# Substitutions in a nanobody against a mycobacterial porin

The target is a porin from *Mycobacterium*, possibly a single domain of it.

Target sequence: MKMIGRAAIWAAAVTVGLAATSGVRASAEDYLYVHTESARTRCSIGTHDVLCVSQTLELPVGFGNNAAEVDDTGKLQYLGVGMVGDPDRDIVLHYGQTYHLQGWTVLPTDHGTRFTNDRTGHGMFVSVHGIYSF

Starting nanobody, numbered sequentially along the chain: QVQLQESGGGLVQAGGSLRLSCAGSGRTLSDYSMAWFRQAPGKEREFVSSISSGGYRKVYRDSVKGRFTIARDNAANAVYLQMNSLKPEDTAVYYCAAIDNEDKEVYWGQGTQVTVSS

Modelled complex:
Amino acid sequence: MKMIGRAAIWAAAVTVGLAATSGVRASAEDYLYVHTESARTRCSIGTHDVLCVSQTLELPVGFGNNAAEVDDTGKLQYLGVGMVGDPDRDIVLHYGQTYHLQGWTVLPTDHGTRFTNDRTGHGMFVSVHGIYSF
Amino acid sequence: QVQLQESGGGLVQAGGSLRLSCAGSGRTLSDYSMAWFRQAPGKEREFVSSISSGGYRKVYRDSVKGRFTIARDNAANAVYLQMNSLKPEDTAVYYCAAIDNEDKEVYWGQGTQVTVSS
């Protein structure tokens, strides 16, 4: 059985991701909400960008949660935010599993989480040690 | 350096509306995430709303959600705060801020007074 592990993992992840992408129409207003197993990183995923709140991100704006946004061109920005996510809609990202959400490939690990836009190859890596775009 | 100038403040009765404007000069605002803050007498400056450079993300403090709307017009080099259903507790000096990702700096405007009478 060739590629069976990827197909099986994909089917399970795709099932969760398919429920999250059932709208089909990609809209900046239709966000998917995720958090890592540790819940130290919470994100909302749109078709054009990913926004993550992280306790390791310290900005001079100091207004509650600090957040980083990367757009689909790899431009990284920082925002002051009050809240990210909808607890009733969050998907838990399990370490070592690859997710495909809103046109982004998401790979959570215990060292950090990578978000890669499937069309452009740009994205960001979010960890307790920092955030960088690529 | 980017320079920011707020306008549109004033005195308004509770339930009324105001639209604040923040004009940028020296640099295009299109490279910045932009925010509004406010500071009431004797209180610390507090976050009101922010908007990403592309306009994809808009954030509001809970007490203004549904009443305030942030918008940007990058061609006009400006950011706006539409404030509806104003309450006396919204009385403050409102500041525009530009967040520079490269410098990790925040650039502030001079502020505009908003006074809401009951």
């Amino acid at each position: 059985m060739k590629m069976i592990g990827r197909a099986a993992i994909w089917a399970a992840a795709v099932t969760v991701g398919l429920a999250a992408t059932s709208g089909v129409r990609a809209s900046a207003e239709d966000y998917l909400y995720v958090h890592t197993e540790s819940a130290r990183t919470r994100c909302s995923i749109g078709t054009h960008d990913v926004l993550c709140v992280s306790q390791t991100l310290e900005l001079p704006v100091g207004f509650g949660n600090n957040a980083a946004e990367v757009d689909d061109t790899g431009k990284l920005q920082y925002l002051g935010v009050g809240m990210v996510g909808d607890p009733d809609r969050d998907i838990v990202l399990h370490y070592g599993q690859t997710y495909h959400l809103q046109g982004w490939t998401v790979l959570p690990t215990d060292h950090g989480t990578r978000f890669t836009n499937d069309r452009t190859g740009h994205g960001m890596f979010v960890s307790v040690h920092g955030i960088y775009s690529f | 350096q980017v320079q920011l100038q707020e306008s549109g403040g004033g005195l308004v009765q509770a339930g009324g509306s105001l639209r604040l404007s923040c004009a940028g000069s020296g640099r295009t605002l299109s490279d910045y995430s932009m925010a509004w803050f406010r500071q009431a007498p004797g209180k610390e400056r507090e976050f009101v709303s922010s908007i990403s450079s592309g306009g994809y993300r808009k954030v509001y403090r809970d007490s203004v959600k549904g009443r305030f709307t942030i918008a940007r017009d990058n061609a006009a080099n400006a950011v706006y705060l539409q404030m509806n259903s104003l309450k006396p507790e919204d009385t403050a000096v409102y500041y525009c801020a530009a967040i520079d990702n490269e410098d990790k700096e925040v650039y502030w405007g001079q502020g505009t007074q908003v006074t809401v009478s009951s």

All structures and binding effects described here are computed rather than measured.

## Trial 1

Introducing Ser30→Thr and Arg57→Asn into the binder sharply lowers its predicted affinity. In the starting design, binder Arg57 in CDR2 forms a salt bridge with target Asp49, hydrogen-bonds to Ser44, and lies against Tyr31, Leu51, Glu69 and Leu79. Asparagine has neither the charge nor the reach to do the same. Binder Ser30 in CDR1 bonds to target Lys75 through its backbone, which threonine retains, so the arginine is the likelier loss. The variant cannot be placed reliably on the target, and neither substitution is kept.

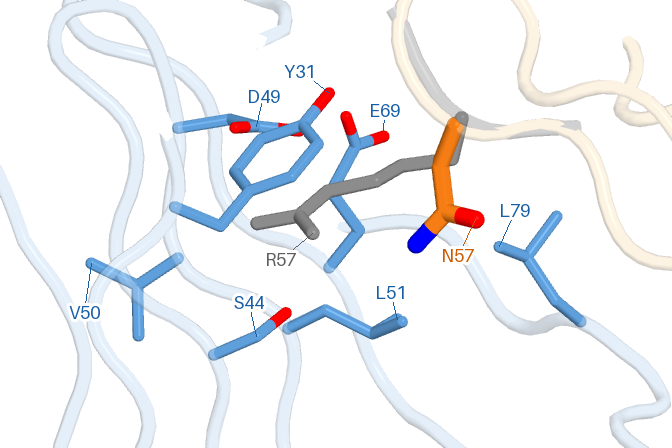
Arg57→Asn, overlaid on the earlier pose near target Tyr31, Ser44 and Asp49, with the old side chain gray, the new one orange and target residues blue. Only one of the repeated predictions is pictured each time, with dashes for its possible hydrogen bonds; the discussion ignores those that don't recur across predictions.

## Trial 2

As a variant of the starting design, Ser52→Tyr with Ser53→Glu is a weaker predicted binder. In the binder's CDR2, Ser52 originally touches target Leu79, and Ser53 hydrogen-bonds to target Gln77. A bulky ring and a negative charge may fit poorly here, but no dependable pose emerges to distinguish their effects.

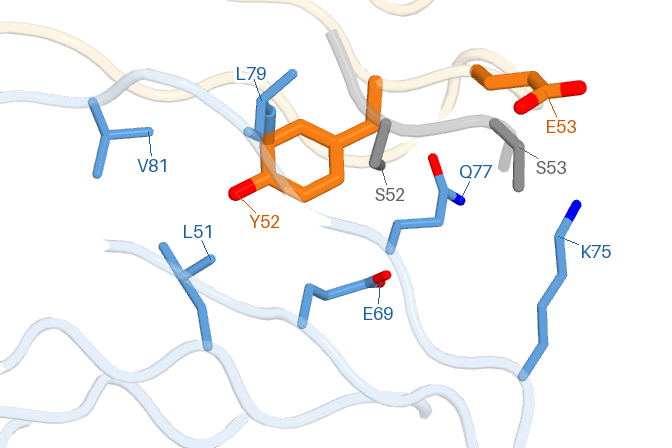
Ser52→Tyr and Ser53→Glu near target Glu69, Gln77 and Leu79.

## Trial 3

By the model's reckoning, the Lys58→Ala variant binds about as well as the starting design. Neither side chain at this CDR2 position makes a lasting target contact, which probably explains the tolerance. The pose shifts and binder Ile99 meets target Phe63, without net benefit. Lys58 is retained.

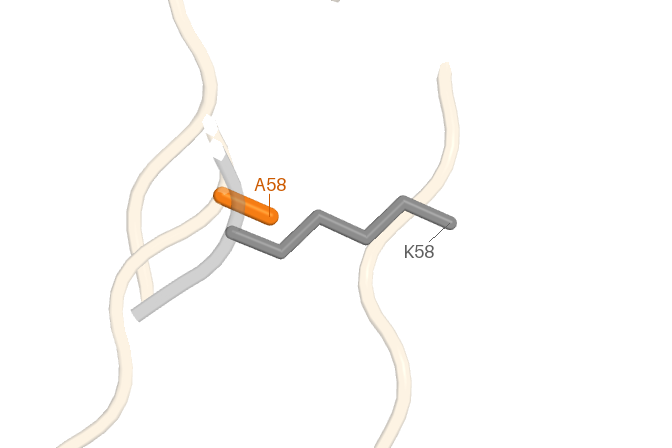
Lys58→Ala, with no target residue close enough to draw.

## Trial 4

Ser33→Thr and Arg57→His in the binder greatly weaken predicted binding, leaving no well-defined pose. Binder Ser33 in CDR1 hydrogen-bonds to the backbone of target Tyr78; threonine keeps the hydroxyl but adds a methyl group that could crowd it. Histidine, shorter than arginine and mostly neutral, is unlikely to preserve the salt bridge to target Asp49. Either change could contribute.

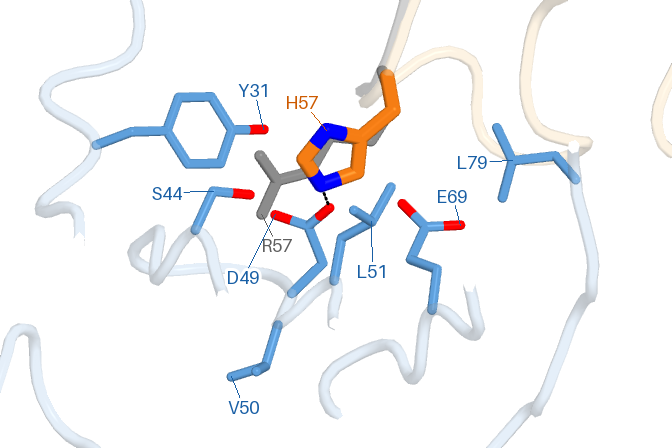
Arg57→His near target Tyr31, Ser44 and Asp49.

## Trial 5

Consider Asn101→Gln, which improves predicted binding and gives the best design so far. In the binder's CDR3, asparagine hydrogen-bonds to the backbone of target Leu76. Glutamine, one methylene longer, bonds instead to the backbone of target Tyr78 while staying against Gln77.

Elsewhere, binder Ser33, Phe47 and Ile99 gain contacts with target Leu79, Gly82 and Phe63, respectively. The longer amide may seat the binder better, outweighing losses that include the salt bridge from binder Asp31 to target Lys75.

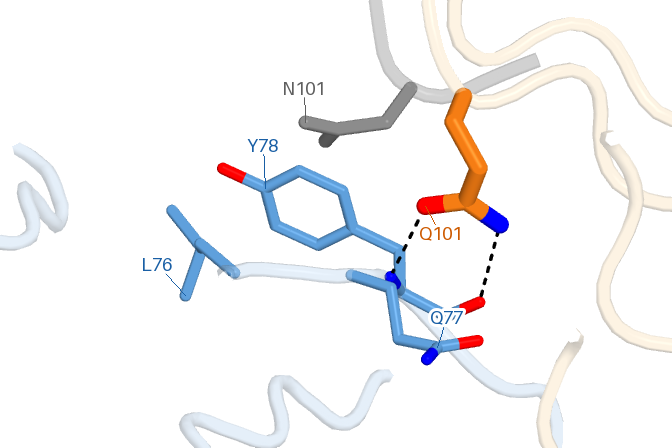
Asn101→Gln beside target Leu76, Gln77 and Tyr78.

## Trial 6

For Arg57→Asn with Gln101→Val, the prediction is much weaker binding than the best design so far. The variant's placement is uncertain, but asparagine cannot form the salt bridge to target Asp49, and valine's side chain cannot hydrogen-bond to the backbone of target Tyr78. Two polar anchors are probably lost together.

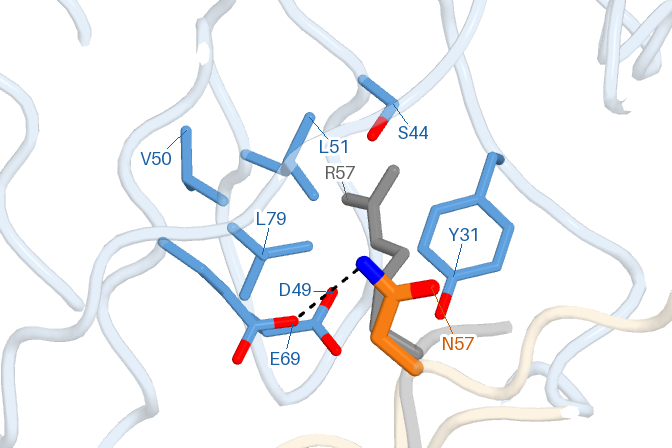
Arg57→Asn near target Ser44, Asp49 and Leu51.

## Trial 7

Introducing Ser33→Pro lowers predicted affinity. The binder's serine bonds to the backbone of target Tyr78 and touches Leu79, whereas proline, with no hydrogen-bond donor, rests against target Gln77. The pose shifts: binder Tyr56 gains contacts, but framework Phe47 leaves target Gly80, Val81 and Gly82. The small hydroxyl thus appears to help align the wider interface.

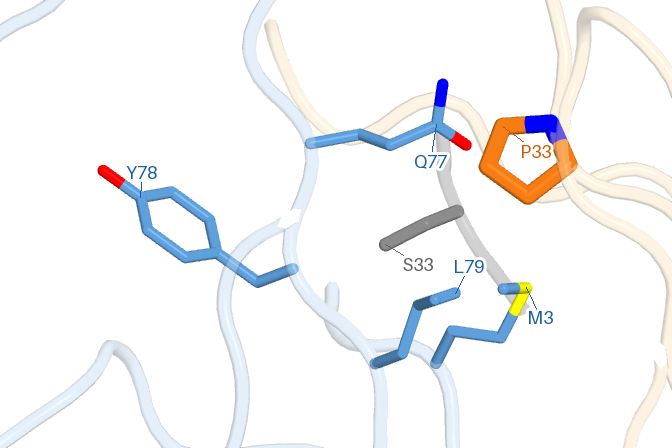
Ser33→Pro beside target Gln77, Tyr78 and Leu79.

## Trial 8

As a variant of the best design so far, Ser52→Thr with Ser53→Ile is a far stronger predicted binder, and both substitutions are carried forward. Binder Ser52 only grazes the target, while threonine packs against target Glu69 and Gln77. Binder Ile53 gives up serine's side-chain hydrogen bonds to target Lys75 and Gln77, but keeps the backbone bond to Gln77 and packs against that residue. Binder Lys104 also reaches target Leu59.

Both new residues are β-branched and plausibly fill space that the serines leave open, although this trial does not separate their contributions.

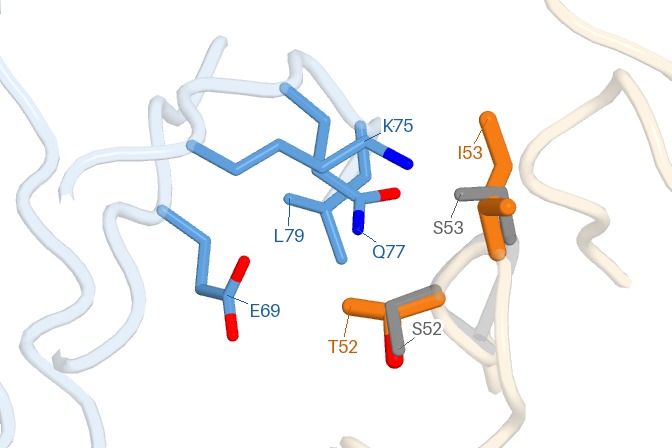
Ser52→Thr and Ser53→Ile near target Glu69, Lys75, Gln77 and Leu79.

## Trial 9

By the model's reckoning, the Gln101→Tyr variant binds far more weakly than the best design so far. Tyrosine contacts target Leu59, Tyr78 and Leu79, and the hydrogen bond moves from the backbone of Tyr78 to that of Leu79. The binder shifts, its Ile53 losing packing against target Gln77 and its Lys104 leaving target Leu59 and Tyr78. Accommodating the ring seems to cost more than its contacts return.

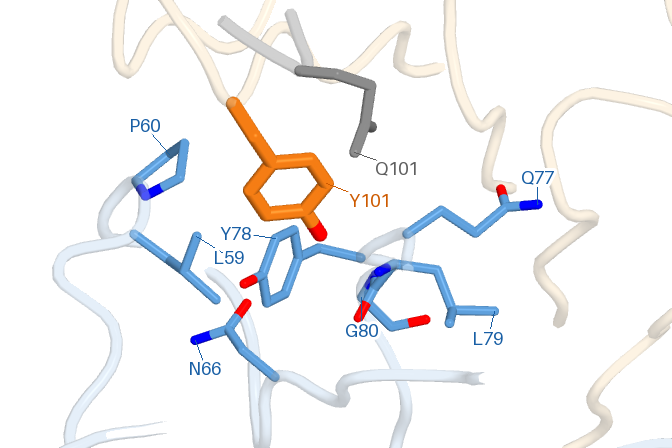
Gln101→Tyr among target Leu59, Gln77, Tyr78 and Leu79.

## Trial 10

Tyr56→His and Ile99→Leu in the binder strengthen predicted binding, and both join the best design so far. In CDR2, Tyr56 has no persistent contact at this stage, whereas histidine touches and hydrogen-bonds to target Glu69. In CDR3, Ile99 merely brushes target Tyr78, while leucine, branching farther from the backbone, lies against target Phe63, Tyr78 and Leu79.

Binder Thr52 also gains target Leu79, and binder Val106 loses target Pro60. The benefit may come from the polar bond, the hydrophobic fit or both.

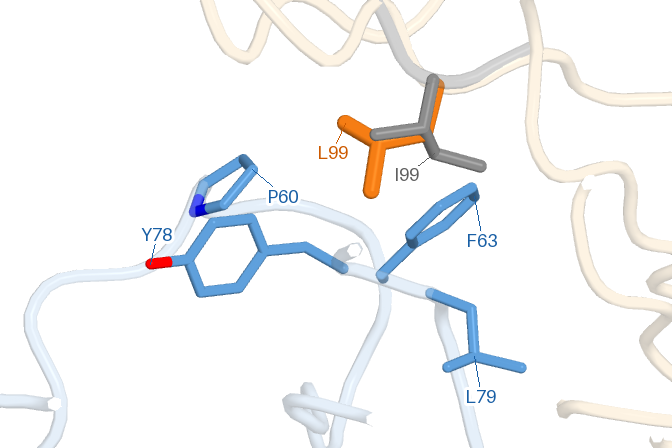
Ile99→Leu near target Pro60, Phe63, Tyr78 and Leu79.

## Trial 11

Consider Ala35→Ile, which leaves predicted binding about the same. Binder Ala35 contacts target Phe63, while the larger isoleucine only skims target Val61 and Gly80. Binder Val106 also loses its contact with Phe63. The contacts do not explain why these losses are tolerated, and alanine stays.

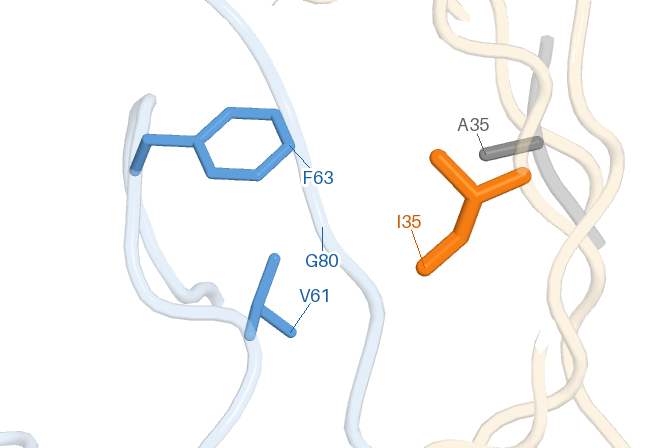
Ala35→Ile near target Val61, Phe63 and Gly80.

## Trial 12

For Tyr32→Leu with Thr52→Ser, the prediction is weaker binding than the best design so far. Binder position 32 has no stable target contact with either side chain. At position 52, removing the methyl group reduces packing against target Glu69, Gln77 and Leu79 to glancing contact with the last two. Binder Leu99 also loses target Leu79. This points to threonine's value, although an indirect effect of Leu32 on CDR1 remains possible.

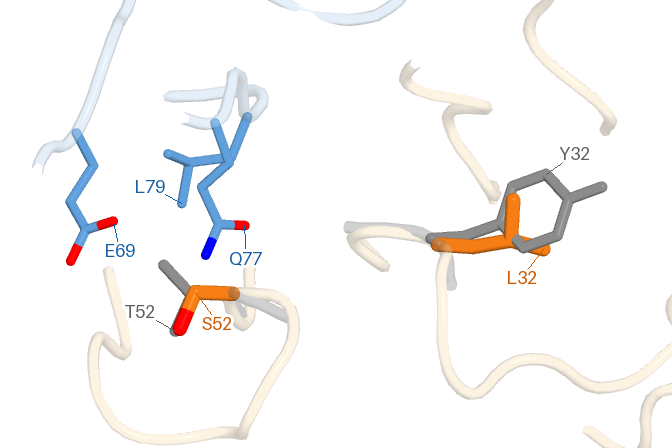
Tyr32→Leu and Thr52→Ser, with target Glu69, Gln77 and Leu79.

## Trial 13

Introducing Thr52→Arg greatly reduces predicted affinity. Arginine forms salt bridges with target Glu69 and Asp71, but lacks threonine's contact with Leu79, and binder His56 loses its hydrogen bond and packing with target Glu69. The arginine apparently competes with a neighbor for the same partner, and its salt bridges may not repay the cost of stripping water from charged groups.

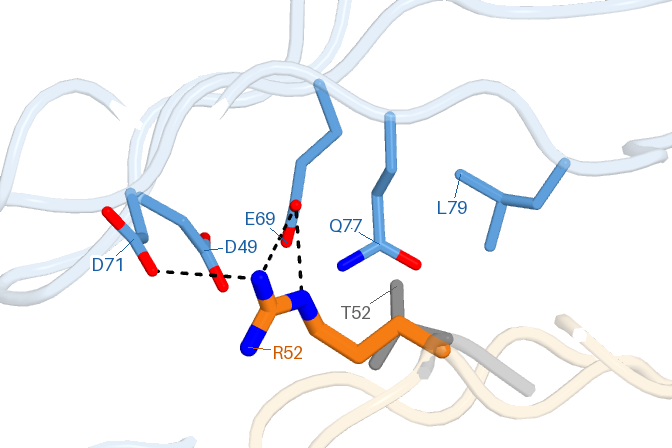
Thr52→Arg near target Glu69, Asp71, Gln77 and Leu79.

## Trial 14

As a variant of the best design so far, Ser50→Tyr is a far weaker predicted binder. Binder Ser50 in CDR2 hydrogen-bonds to the backbone of target Gly80; tyrosine instead leans on target Leu79. In the altered pose, binder His56 finds new partners, but binder Ser33 loses target Tyr78 and Leu79, and binder Phe47 loses target Gly80. There is probably too little room here for a ring.

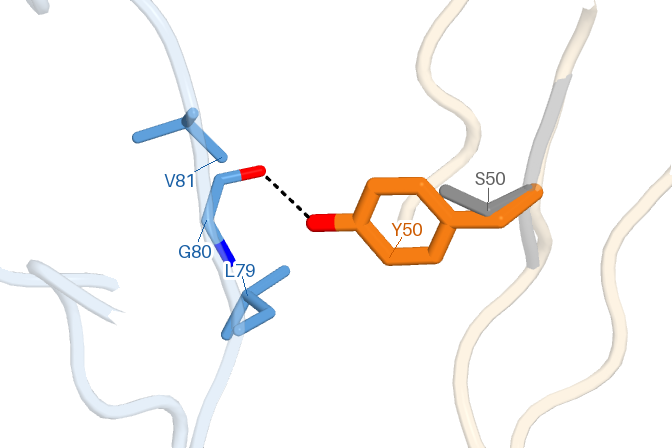
Ser50→Tyr near target Leu79, Gly80 and Val81, with the earlier binder overlaid on the new pose.

## Trial 15

By the model's reckoning, the variant with Ser33→Arg and Arg57→Tyr binds far more weakly than the best design so far. No reliable pose is available to show why. Arginine may be too large where serine meets the backbone of target Tyr78. Tyrosine might still pack near target Tyr31 and Leu51, but offers no positive charge to Asp49.

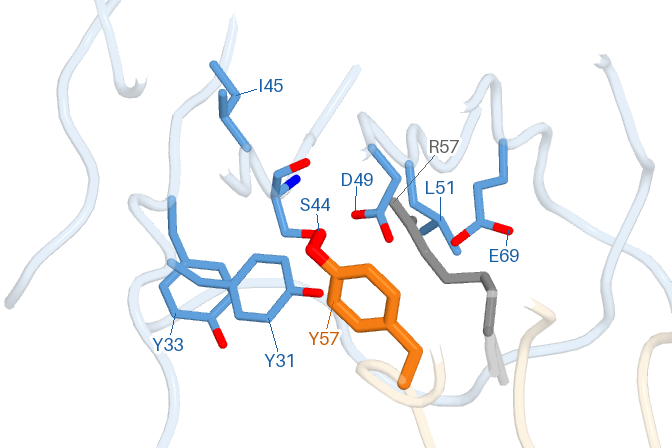
Arg57→Tyr near target Tyr31, Ser44, Asp49 and Leu51.

## Trial 16

Ser50→Gln and Arg57→Gly in the binder severely weaken predicted binding, and the pose is again unresolved. Glycine removes the entire side chain that engages target Tyr31, Ser44, Asp49 and Leu51, and may loosen CDR2. Glutamine may also be too long to reproduce serine's bond to the backbone of target Gly80.

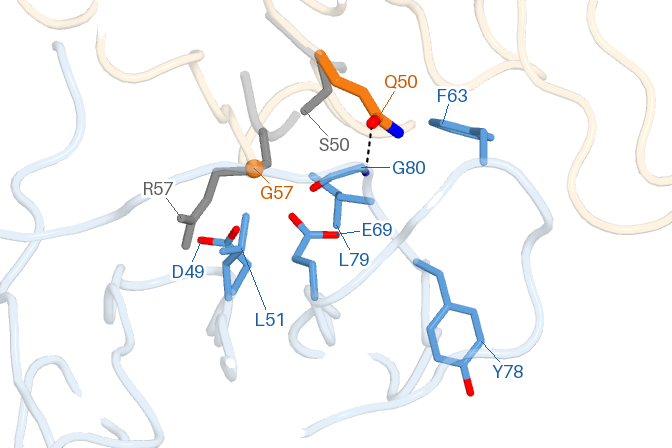
Ser50→Gln and Arg57→Gly near target Asp49, Leu51, Leu79 and Gly80.

## Trial 17

Consider Gln101→Ile, which worsens predicted binding. Isoleucine still touches target Tyr78, but loses glutamine's hydrogen bond to that residue's backbone and its contact with Gln77. Binder Leu99 and Lys104 also lose target Leu79 and Tyr78, respectively. Together with the asparagine and tyrosine results, this suggests that the position needs both a hydrogen-bonding group and a particular reach.

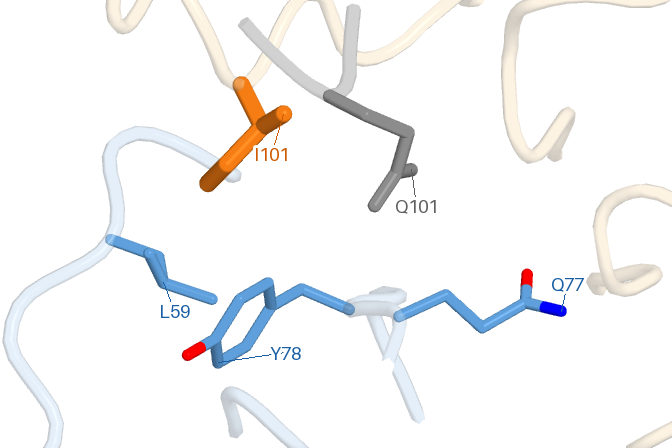
Gln101→Ile near target Leu59, Gln77 and Tyr78.

## Final design and target preferences

The best design overall combines Ser52→Thr, Ser53→Ile, Tyr56→His, Ile99→Leu and Asn101→Gln. It has a confidently modelled interface and is predicted to bind far more strongly than the starting nanobody.

Final sequence: QVQLQESGGGLVQAGGSLRLSCAGSGRTLSDYSMAWFRQAPGKEREFVSSITIGGHRKVYRDSVKGRFTIARDNAANAVYLQMNSLKPEDTAVYYCAALDQEDKEVYWGQGTQVTVSS

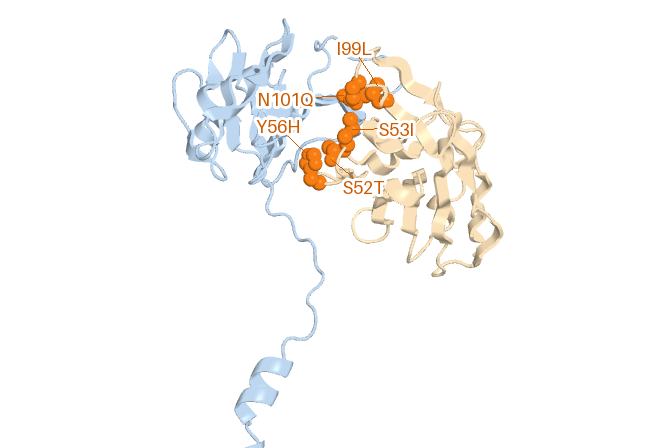
The final complex, with the target pale blue, the binder pale orange and side chains that differ from the start as orange spheres.

The predictions favor a binder that fits closely along the target strand from Gln77 to Gly80. Binder Ser33, Ser50 and Gln101 supply neutral polar side chains that hydrogen-bond to its backbone, while β-branched Thr52 and Ile53 pack around target Gln77. Binder His56 and Leu99, favored as a pair, offer a hydrogen bond to target Glu69 and hydrophobic contact with target Phe63, Tyr78 and Leu79. The binder's framework aromatics Phe37, Phe47 and Trp108 cover target Phe63 and Gly80 to Gly82, although no trial varies them.

The predictions also favor keeping the long, positive Arg57 of the binder against target Ser44 and Asp49. Every variant lacking it fares far worse, though each carries a second substitution. They disfavor proline at binder position 33, tyrosine at 50 or 101, arginine at 52, and a purely hydrophobic side chain at 101. On this surface, modest changes in length and branching are predicted to serve better than large side chains that gain contacts at their neighbors' expense.